Side-chain requirements of a minibinder against a LysM domain-containing protein

The target was a LysM domain-containing protein with the sequence: MIKLSFVGKTVHAKTLNEAKAQMFDILMNPAFVKVEYDEYVVQPGDSMYSIAEKLYGCGERWQSIAKLNRKTVSNASYILPGMVLKLPQLVEL

The starting minibinder had the sequence: SKSNSLSKQDEEMLDFFMERTVKKMRKVLGKKAEKLVKKFRRKFEEERRKIREEVKKNPNLSEKEINKLLKKLVKIMQKAGKIIRLAAQ

Computed backbone of the complex, before any changes:
Amino acid sequence: MIKLSFVGKTVHAKTLNEAKAQMFDILMNPAFVKVEYDEYVVQPGDSMYSIAEKLYGCGERWQSIAKLNRKTVSNASYILPGMVLKLPQLVEL
Amino acid sequence: SKSNSLSKQDEEMLDFFMERTVKKMRKVLGKKAEKLVKKFRRKFEEERRKIREEVKKNPNLSEKEINKLLKKLVKIMQKAGKIIRLAAQ
């Protein structure tokens, strides 16, 4: 067994490549990455699709917005100016 | 531990992490990945360069302090992972 330590975490595997792969999977586990969101005030002429296109460059991501706001918006096709939407935070590199 | 550079093991881990992250970007985003891959590589290597400079300047950094610096690169990888997960939904 090979022991690999990185940033205070340790893995054991039969090969170094397996250990590296295990370490990568641990570090990339969504449980270690907190999701934050911003608030957006709906403007005249907005749809969830147009908001997603404007903010994420991909209108098809409107479903992520709808999912986050399902308690306050029952019909994603029908949003009104002045509504406050939670938006998944834009992750920029 | 007194060193003016990152360990060889850490450097090899960082190479592995960068390339595996790029591989996942390409797998999920296909042809659209290349703008993100270029940005990710640039940000990862720039932060990596800053870390190497900090370690060279401060050879008495503890393992805990070096790990804190390396976690900055982990955060860049995790941001890329979040983008990949959002694209896959």

All structures and effects on binding described here were a computational model's estimates, plausible but never measured.

1. The first mutant carried F16Y in binder helix 1, where F16 lay against target K20 and A21. In comparison to the starting design, which remained the incumbent, it showed essentially no change in predicted affinity. Y16 kept both contacts, suggesting that the ring sat as before and the hydroxyl added little.

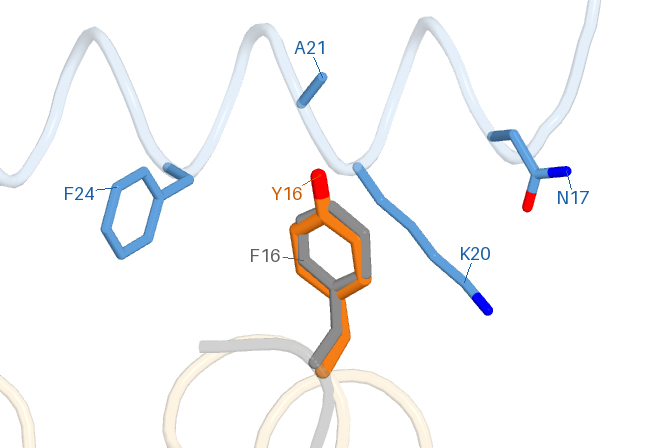
F16Y beside target N17, K20, A21 and F24, with the old side chain gray, the new one orange and target residues blue. In every panel, a dashed line is a polar contact in that particular model; some don't hold up in repeat predictions, and the text doesn't count them.

2. F17M, N67Y and V74Y were combined. F17 had touched target F6, M23, F24 and L27, while N67 had met target V7, and V74 target L27. With these edits, the binder was predicted to bind less tightly. In a shifted pose, M17 kept only target F6 and F24, Y67 hydrogen-bonded to the target F32 backbone, and Y74 added target V33. The bulky tyrosines may have displaced helix 3, although no edit was isolated.

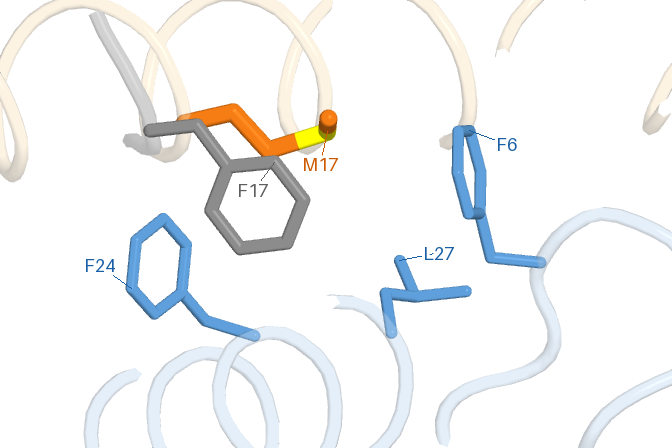
F17M near target F6, F24 and L27, with the old binder superimposed on the new pose.

3. A87P altered a helix 3 residue that had no stable contact with the target. The variant performed worse than the incumbent in the prediction. P87 formed no stable contact either, yet the pose moved. Proline lacks the amide hydrogen needed for helical hydrogen bonding and probably distorted the end of the helix.

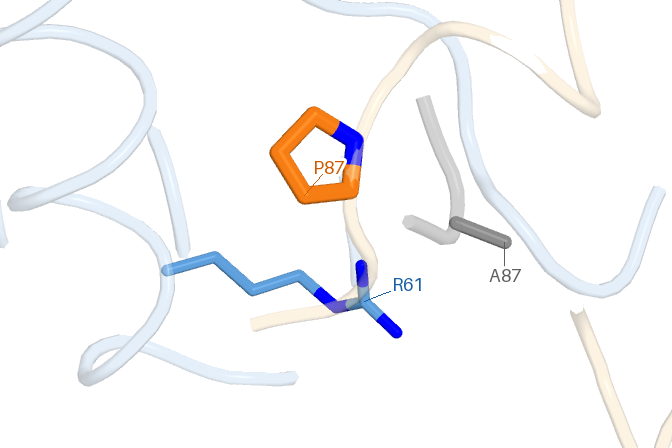
A87P shown with target R61.

4. The next mutant carried E12L, F16H and N67T. E12 had grazed target K20, F16 had rested on target K20 and A21, and N67 on target V7. Compared with the incumbent, it showed a large loss of predicted affinity. The binder could not be placed reliably, leaving no contacts from which to explain the loss.

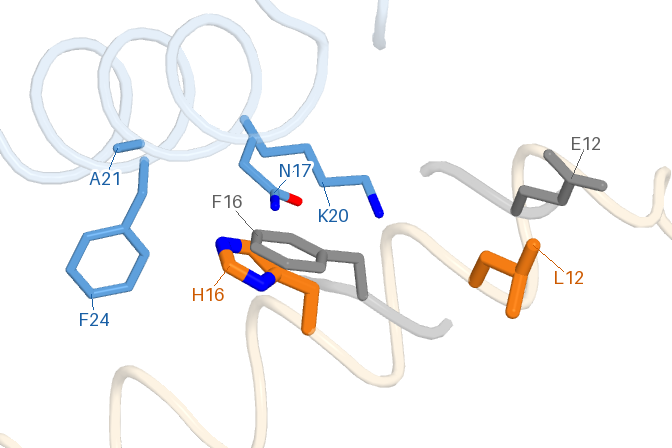
F16H and E12L with target N17, K20, A21 and F24.

5. L70I, A80L and A87M all fell in helix 3. L70 had contacted target F6 and V7, A80 had brushed target L93, and A87 had no regular partner. With these edits, the binder was expected to bind less tightly. I70 kept its partners and neither enlarged residue found a lasting one, while the pose shifted and binder M13, F17 and M77 lost target L4, M23 and F24, respectively. The added bulk may have changed how the helices sat.

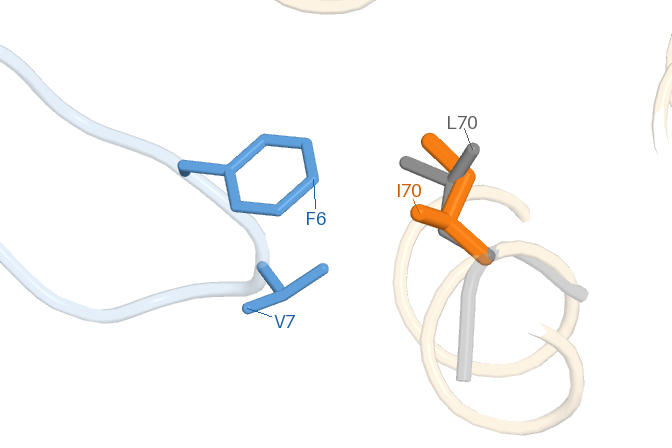
L70I beside target F6 and V7, with the old binder overlaid on the new pose.

6. K39R changed a helix 2 residue lying against L93, the target's last residue. In the model, the variant performed on par with the incumbent. R39 retained that contact, presumably because both side chains are long and positively charged.

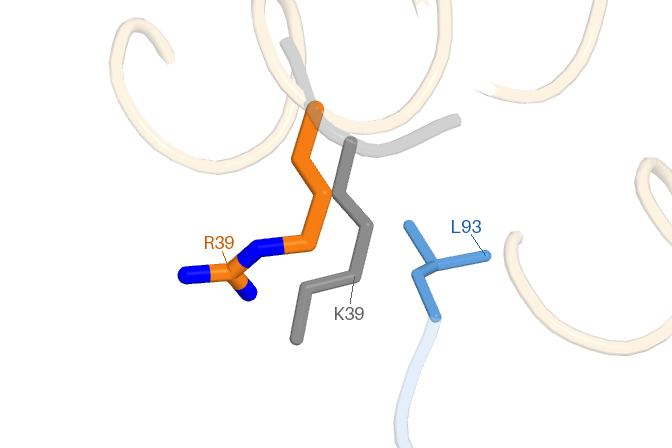
K39R next to target L93.

7. F16E put an acid in place of the ring that covered target K20 and A21. Relative to the incumbent, predicted affinity was about unchanged. E16 kept only K20, and binder Q9, D10 and M13 lost target L4, F6 and M23, respectively. The ring thus seemed dispensable here, perhaps because a negative charge near the lysine offset the lost packing.

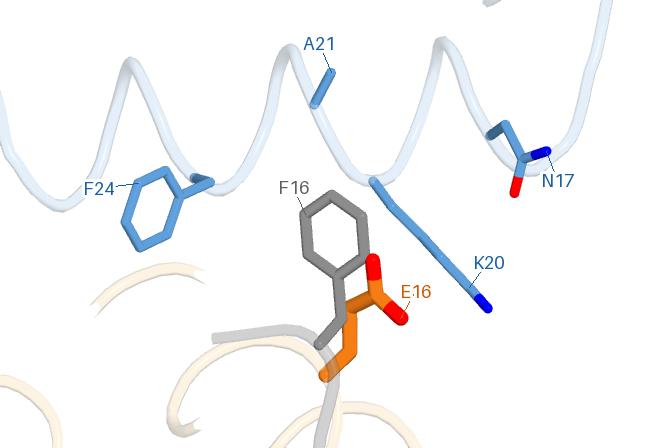
F16E with target N17, K20, A21 and F24.

8. Q9E, E12D and K71M were made together. Q9 had touched target L4, E12 had skimmed target K20, and K71 had leaned on target V7. With these edits, the binder was predicted to bind more tightly, and it became the incumbent. E9 had no stable contact, D12 still skimmed K20, M71 kept V7, and binder K39 gained a hydrogen bond to the target L93 backbone. Methionine plausibly suited the nonpolar valine better than lysine had, but the gain could not be assigned to one edit.

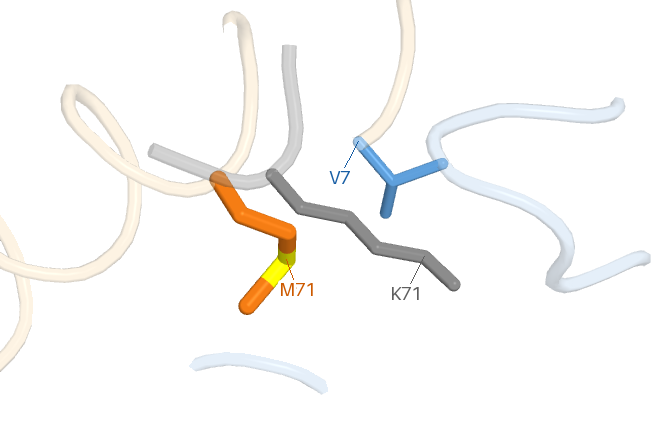
K71M beside target V7.

9. F17V, R20I and K39Y followed. F17 had contacted target F6, M23, F24 and L27, R20 had met target A21 and F24, and K39 had held target L93. The variant was computed to perform on par with the incumbent and was not retained. The pose shifted, leaving V17 and I20 on target F24 alone and Y39 without a steady partner. New contacts of binder F16 with target F24 and binder V74 with target F6 may have compensated.

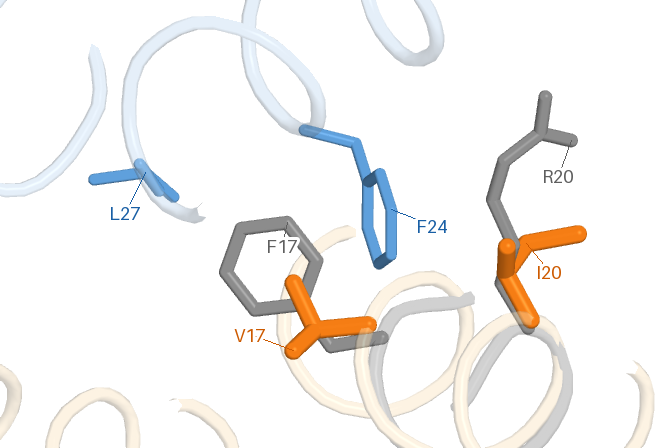
F17V and R20I near target F24 and L27, with the old binder superimposed on the new pose.

10. F17I alone replaced the ring lying among target F6, M23, F24 and L27. In comparison to the incumbent, the mutant showed a gain in predicted affinity and took its place. I17 touched only target F6, which binder L70 lost. However, binder M13 reached target F24, and binder E9 met target L4 and hydrogen-bonded to the target S5 backbone. A smaller, branched hydrophobic residue apparently let its neighbours in helix 1 settle more favorably.

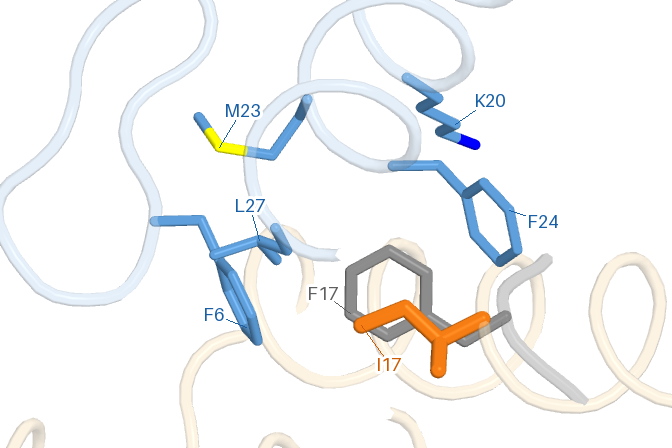
F17I with target F6, K20, M23, F24 and L27.

11. D12E, F16Y and Q78F were combined. D12 had grazed target K20, and F16 had covered target K20, A21 and F24. Q78 had touched target V33 and hydrogen-bonded to the target L27 backbone. With these edits, modelled binding was weaker. E12 remained peripheral, Y16 kept its partners, and F78 lay on target M28, P30 and V33. Loss of the hydrogen bond possibly outweighed both this packing and a new salt bridge from binder K75 to target E36.

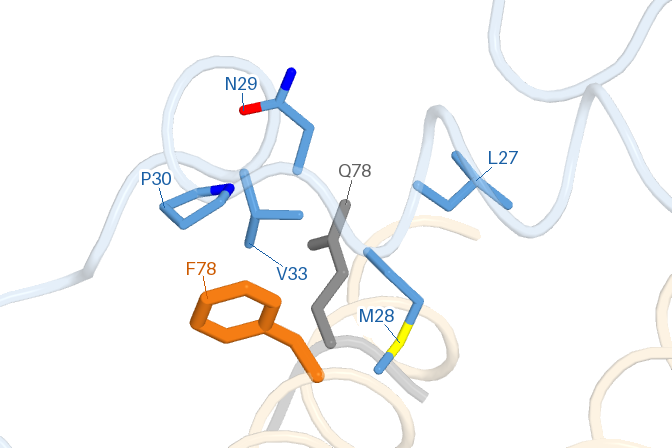
Q78F with target L27, M28, N29, P30 and V33.

12. K24E reversed the charge of a helix 1 residue that rested on target F24. The variant was predicted to perform about as well as the incumbent, which was kept. E24 made no lasting contact, suggesting that the lysine's packing had contributed little.

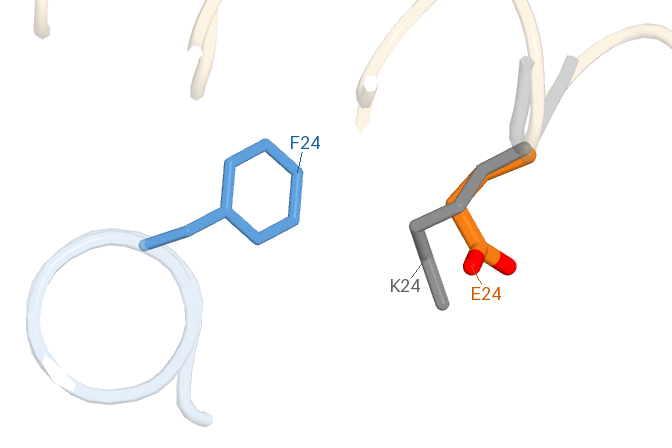
Binder edit K24E near target F24.

13. F16M, K43M and L86F spanned the three helices. F16 had covered target K20, A21 and F24, K43 had lain against target L93 and hydrogen-bonded to its backbone, and L86 had brushed target V91. Compared with the incumbent, the mutant lost predicted affinity. M16 gave up A21, M43 left L93, and F86 reached target R61 and L90, while binder E9 lost target L4 and S5. The backbone hydrogen bonds lost near both ends of the target chain may have mattered more than the new packing.

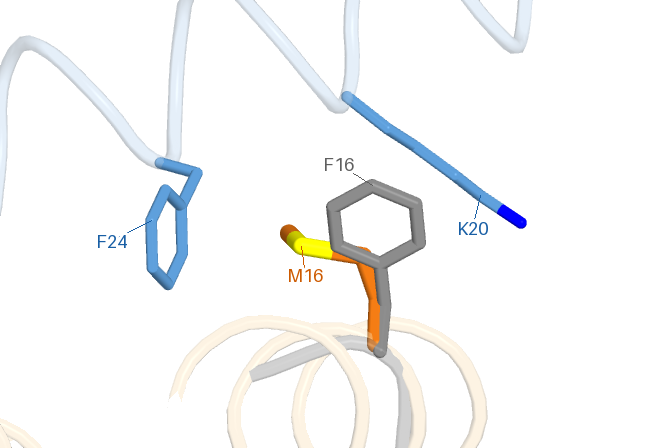
F16M beside target K20 and F24, with the old binder overlaid on the new pose.

14. The next edits were E9M, D10I and Q78K. E9 had engaged target L4 and S5, D10 had lightly touched target S5 and F6, and Q78 had engaged target L27 and V33. With them, the binder was expected to bind less tightly. M9 kept only L4, I10 grazed F6, and K78 scarcely reached L27. The hydrogen bonds to the S5 and L27 backbones were both gone, a likely cause whose parts could not be separated.

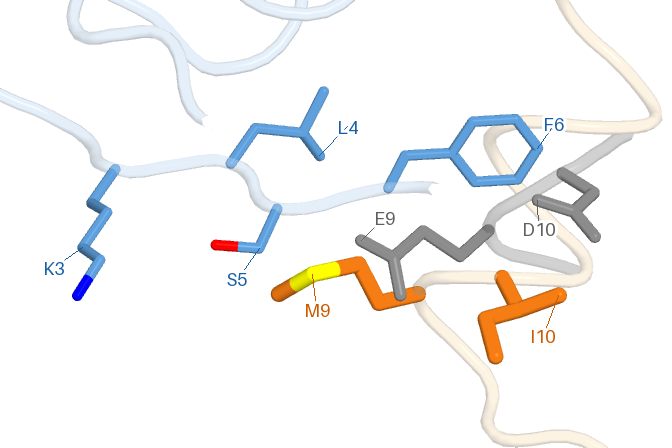
E9M and D10I along target K3, L4, S5 and F6.

15. E9T, F16Q and M77L were introduced together. E9 had held target L4 and S5, F16 had covered target K20, A21 and F24, and M77 had spanned target F24, L27 and M28. The variant performed far worse than the incumbent in the prediction. In a shifted pose, T9 only brushed its partners, Q16 kept K20 alone, and L77 barely reached M28. Binder D12 gained a salt bridge with target K20, but binder M13 lost target F24. Loosening helices 1 and 3 around F24 at once was the probable cause.

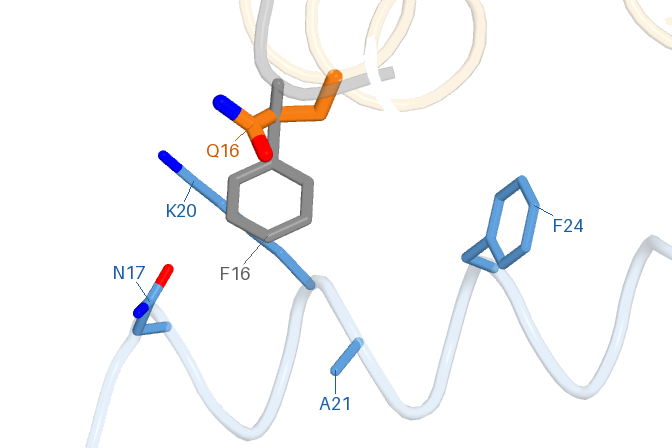
F16Q with target N17, K20, A21 and F24.

16. R85P replaced a helix 3 residue that lay on target P30. Relative to the incumbent, the mutant showed a loss of computed affinity. P85 had no stable partner, the pose moved, binder K82 lost its packing against target V91, and binder K43 and I83 lost theirs against target L93. As at position 87, proline probably disturbed the helix.

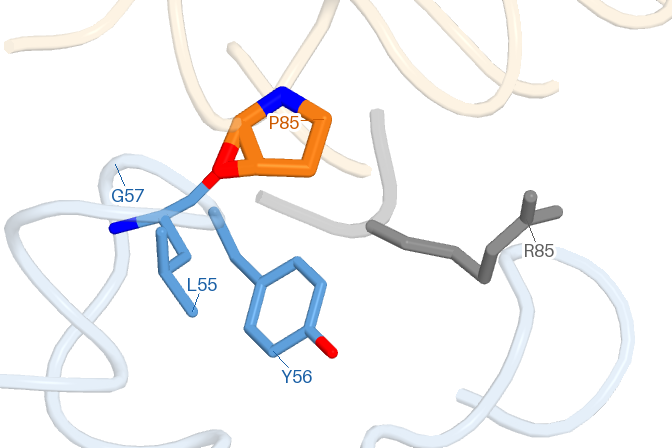
R85P with target L55, Y56 and G57, the old binder superimposed on the new pose.

17. M13Q altered a helix 1 residue set among target F6, K20, M23 and F24. With this edit, the binder was predicted to bind less tightly. Q13 hydrogen-bonded to the K20 backbone but lost F24, and binder L36 lost target L93. A polar amide seemingly suited this largely hydrophobic site poorly, despite the new bond.

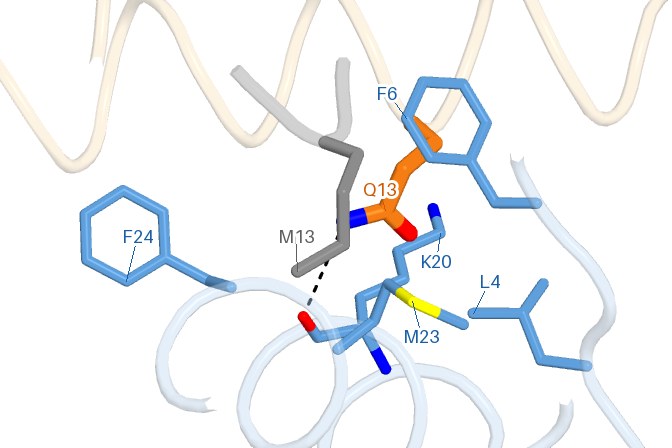
M13Q among target L4, F6, K20, M23 and F24.

18. K24D, K79H and K82A were combined. K24 had touched target F24, K79 had skimmed target V91, E92 and L93, and K82 had met target V91 and hydrogen-bonded to the target K34 backbone. In the model, the variant performed on par with the incumbent, which was retained. The pose shifted, with D24 grazing target F24, H79 on target Q89 and L90, and A82 on target V35. These contacts, and a new hydrogen bond from binder R85 to the target M28 backbone, may have balanced the losses.

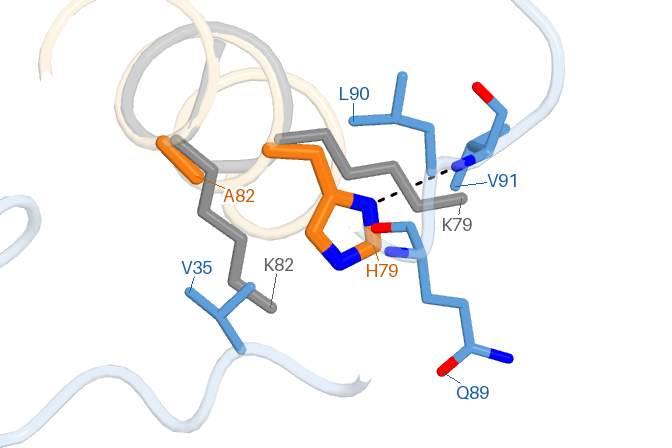
K79H and K82A near target V35, Q89, L90 and V91, with the old binder overlaid on the new pose.

The best design overall was mutant 10, which carried Q9E, E12D, F17I and K71M and was predicted to bind far better than the starting design. Its sequence was: SKSNSLSKEDEDMLDFIMERTVKKMRKVLGKKAEKLVKKFRRKFEEERRKIREEVKKNPNLSEKEINKLLMKLVKIMQKAGKIIRLAAQ

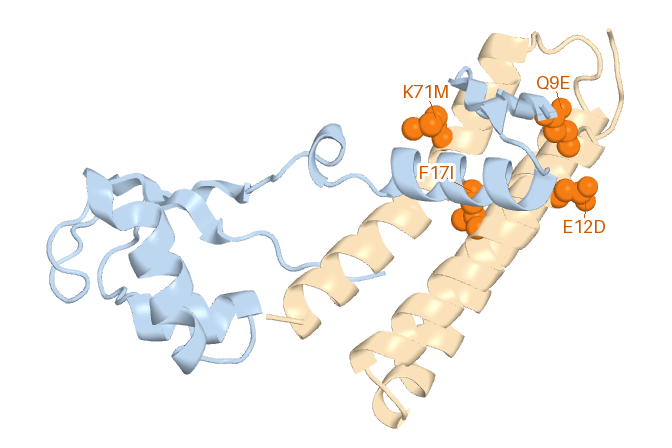
The final complex, with the target pale blue, the binder pale orange and the side chains that differ from the start as orange spheres.

The predictions favored a binder that covered target F6, V7, M23, F24, L27 and M28 with well-fitted hydrophobic side chains. In helix 1, binder M13, L14 and I17 served this purpose, with methionine preferred to glutamine at 13 and isoleucine to phenylalanine at 17. In helix 3, binder L70, M71, V74 and M77 completed the surface, although edits there came only in combination. Binder L36 and I83 added nonpolar packing at the target's C-terminal end.

Around this core, the predictions favored polar side chains able to reach the target backbone: binder E9 to target S5, Q78 to target L27, and K43 to target L93. That support also came from combined edits, and the similar bonds of binder K39 and K82 appeared replaceable. Binder positions 16 and 24 tolerated the single substitutions tried. The predictions disfavored proline late in helix 3, glutamine at 13, and combinations that added bulk to helix 3 or withdrew several side chains from target F24 at once.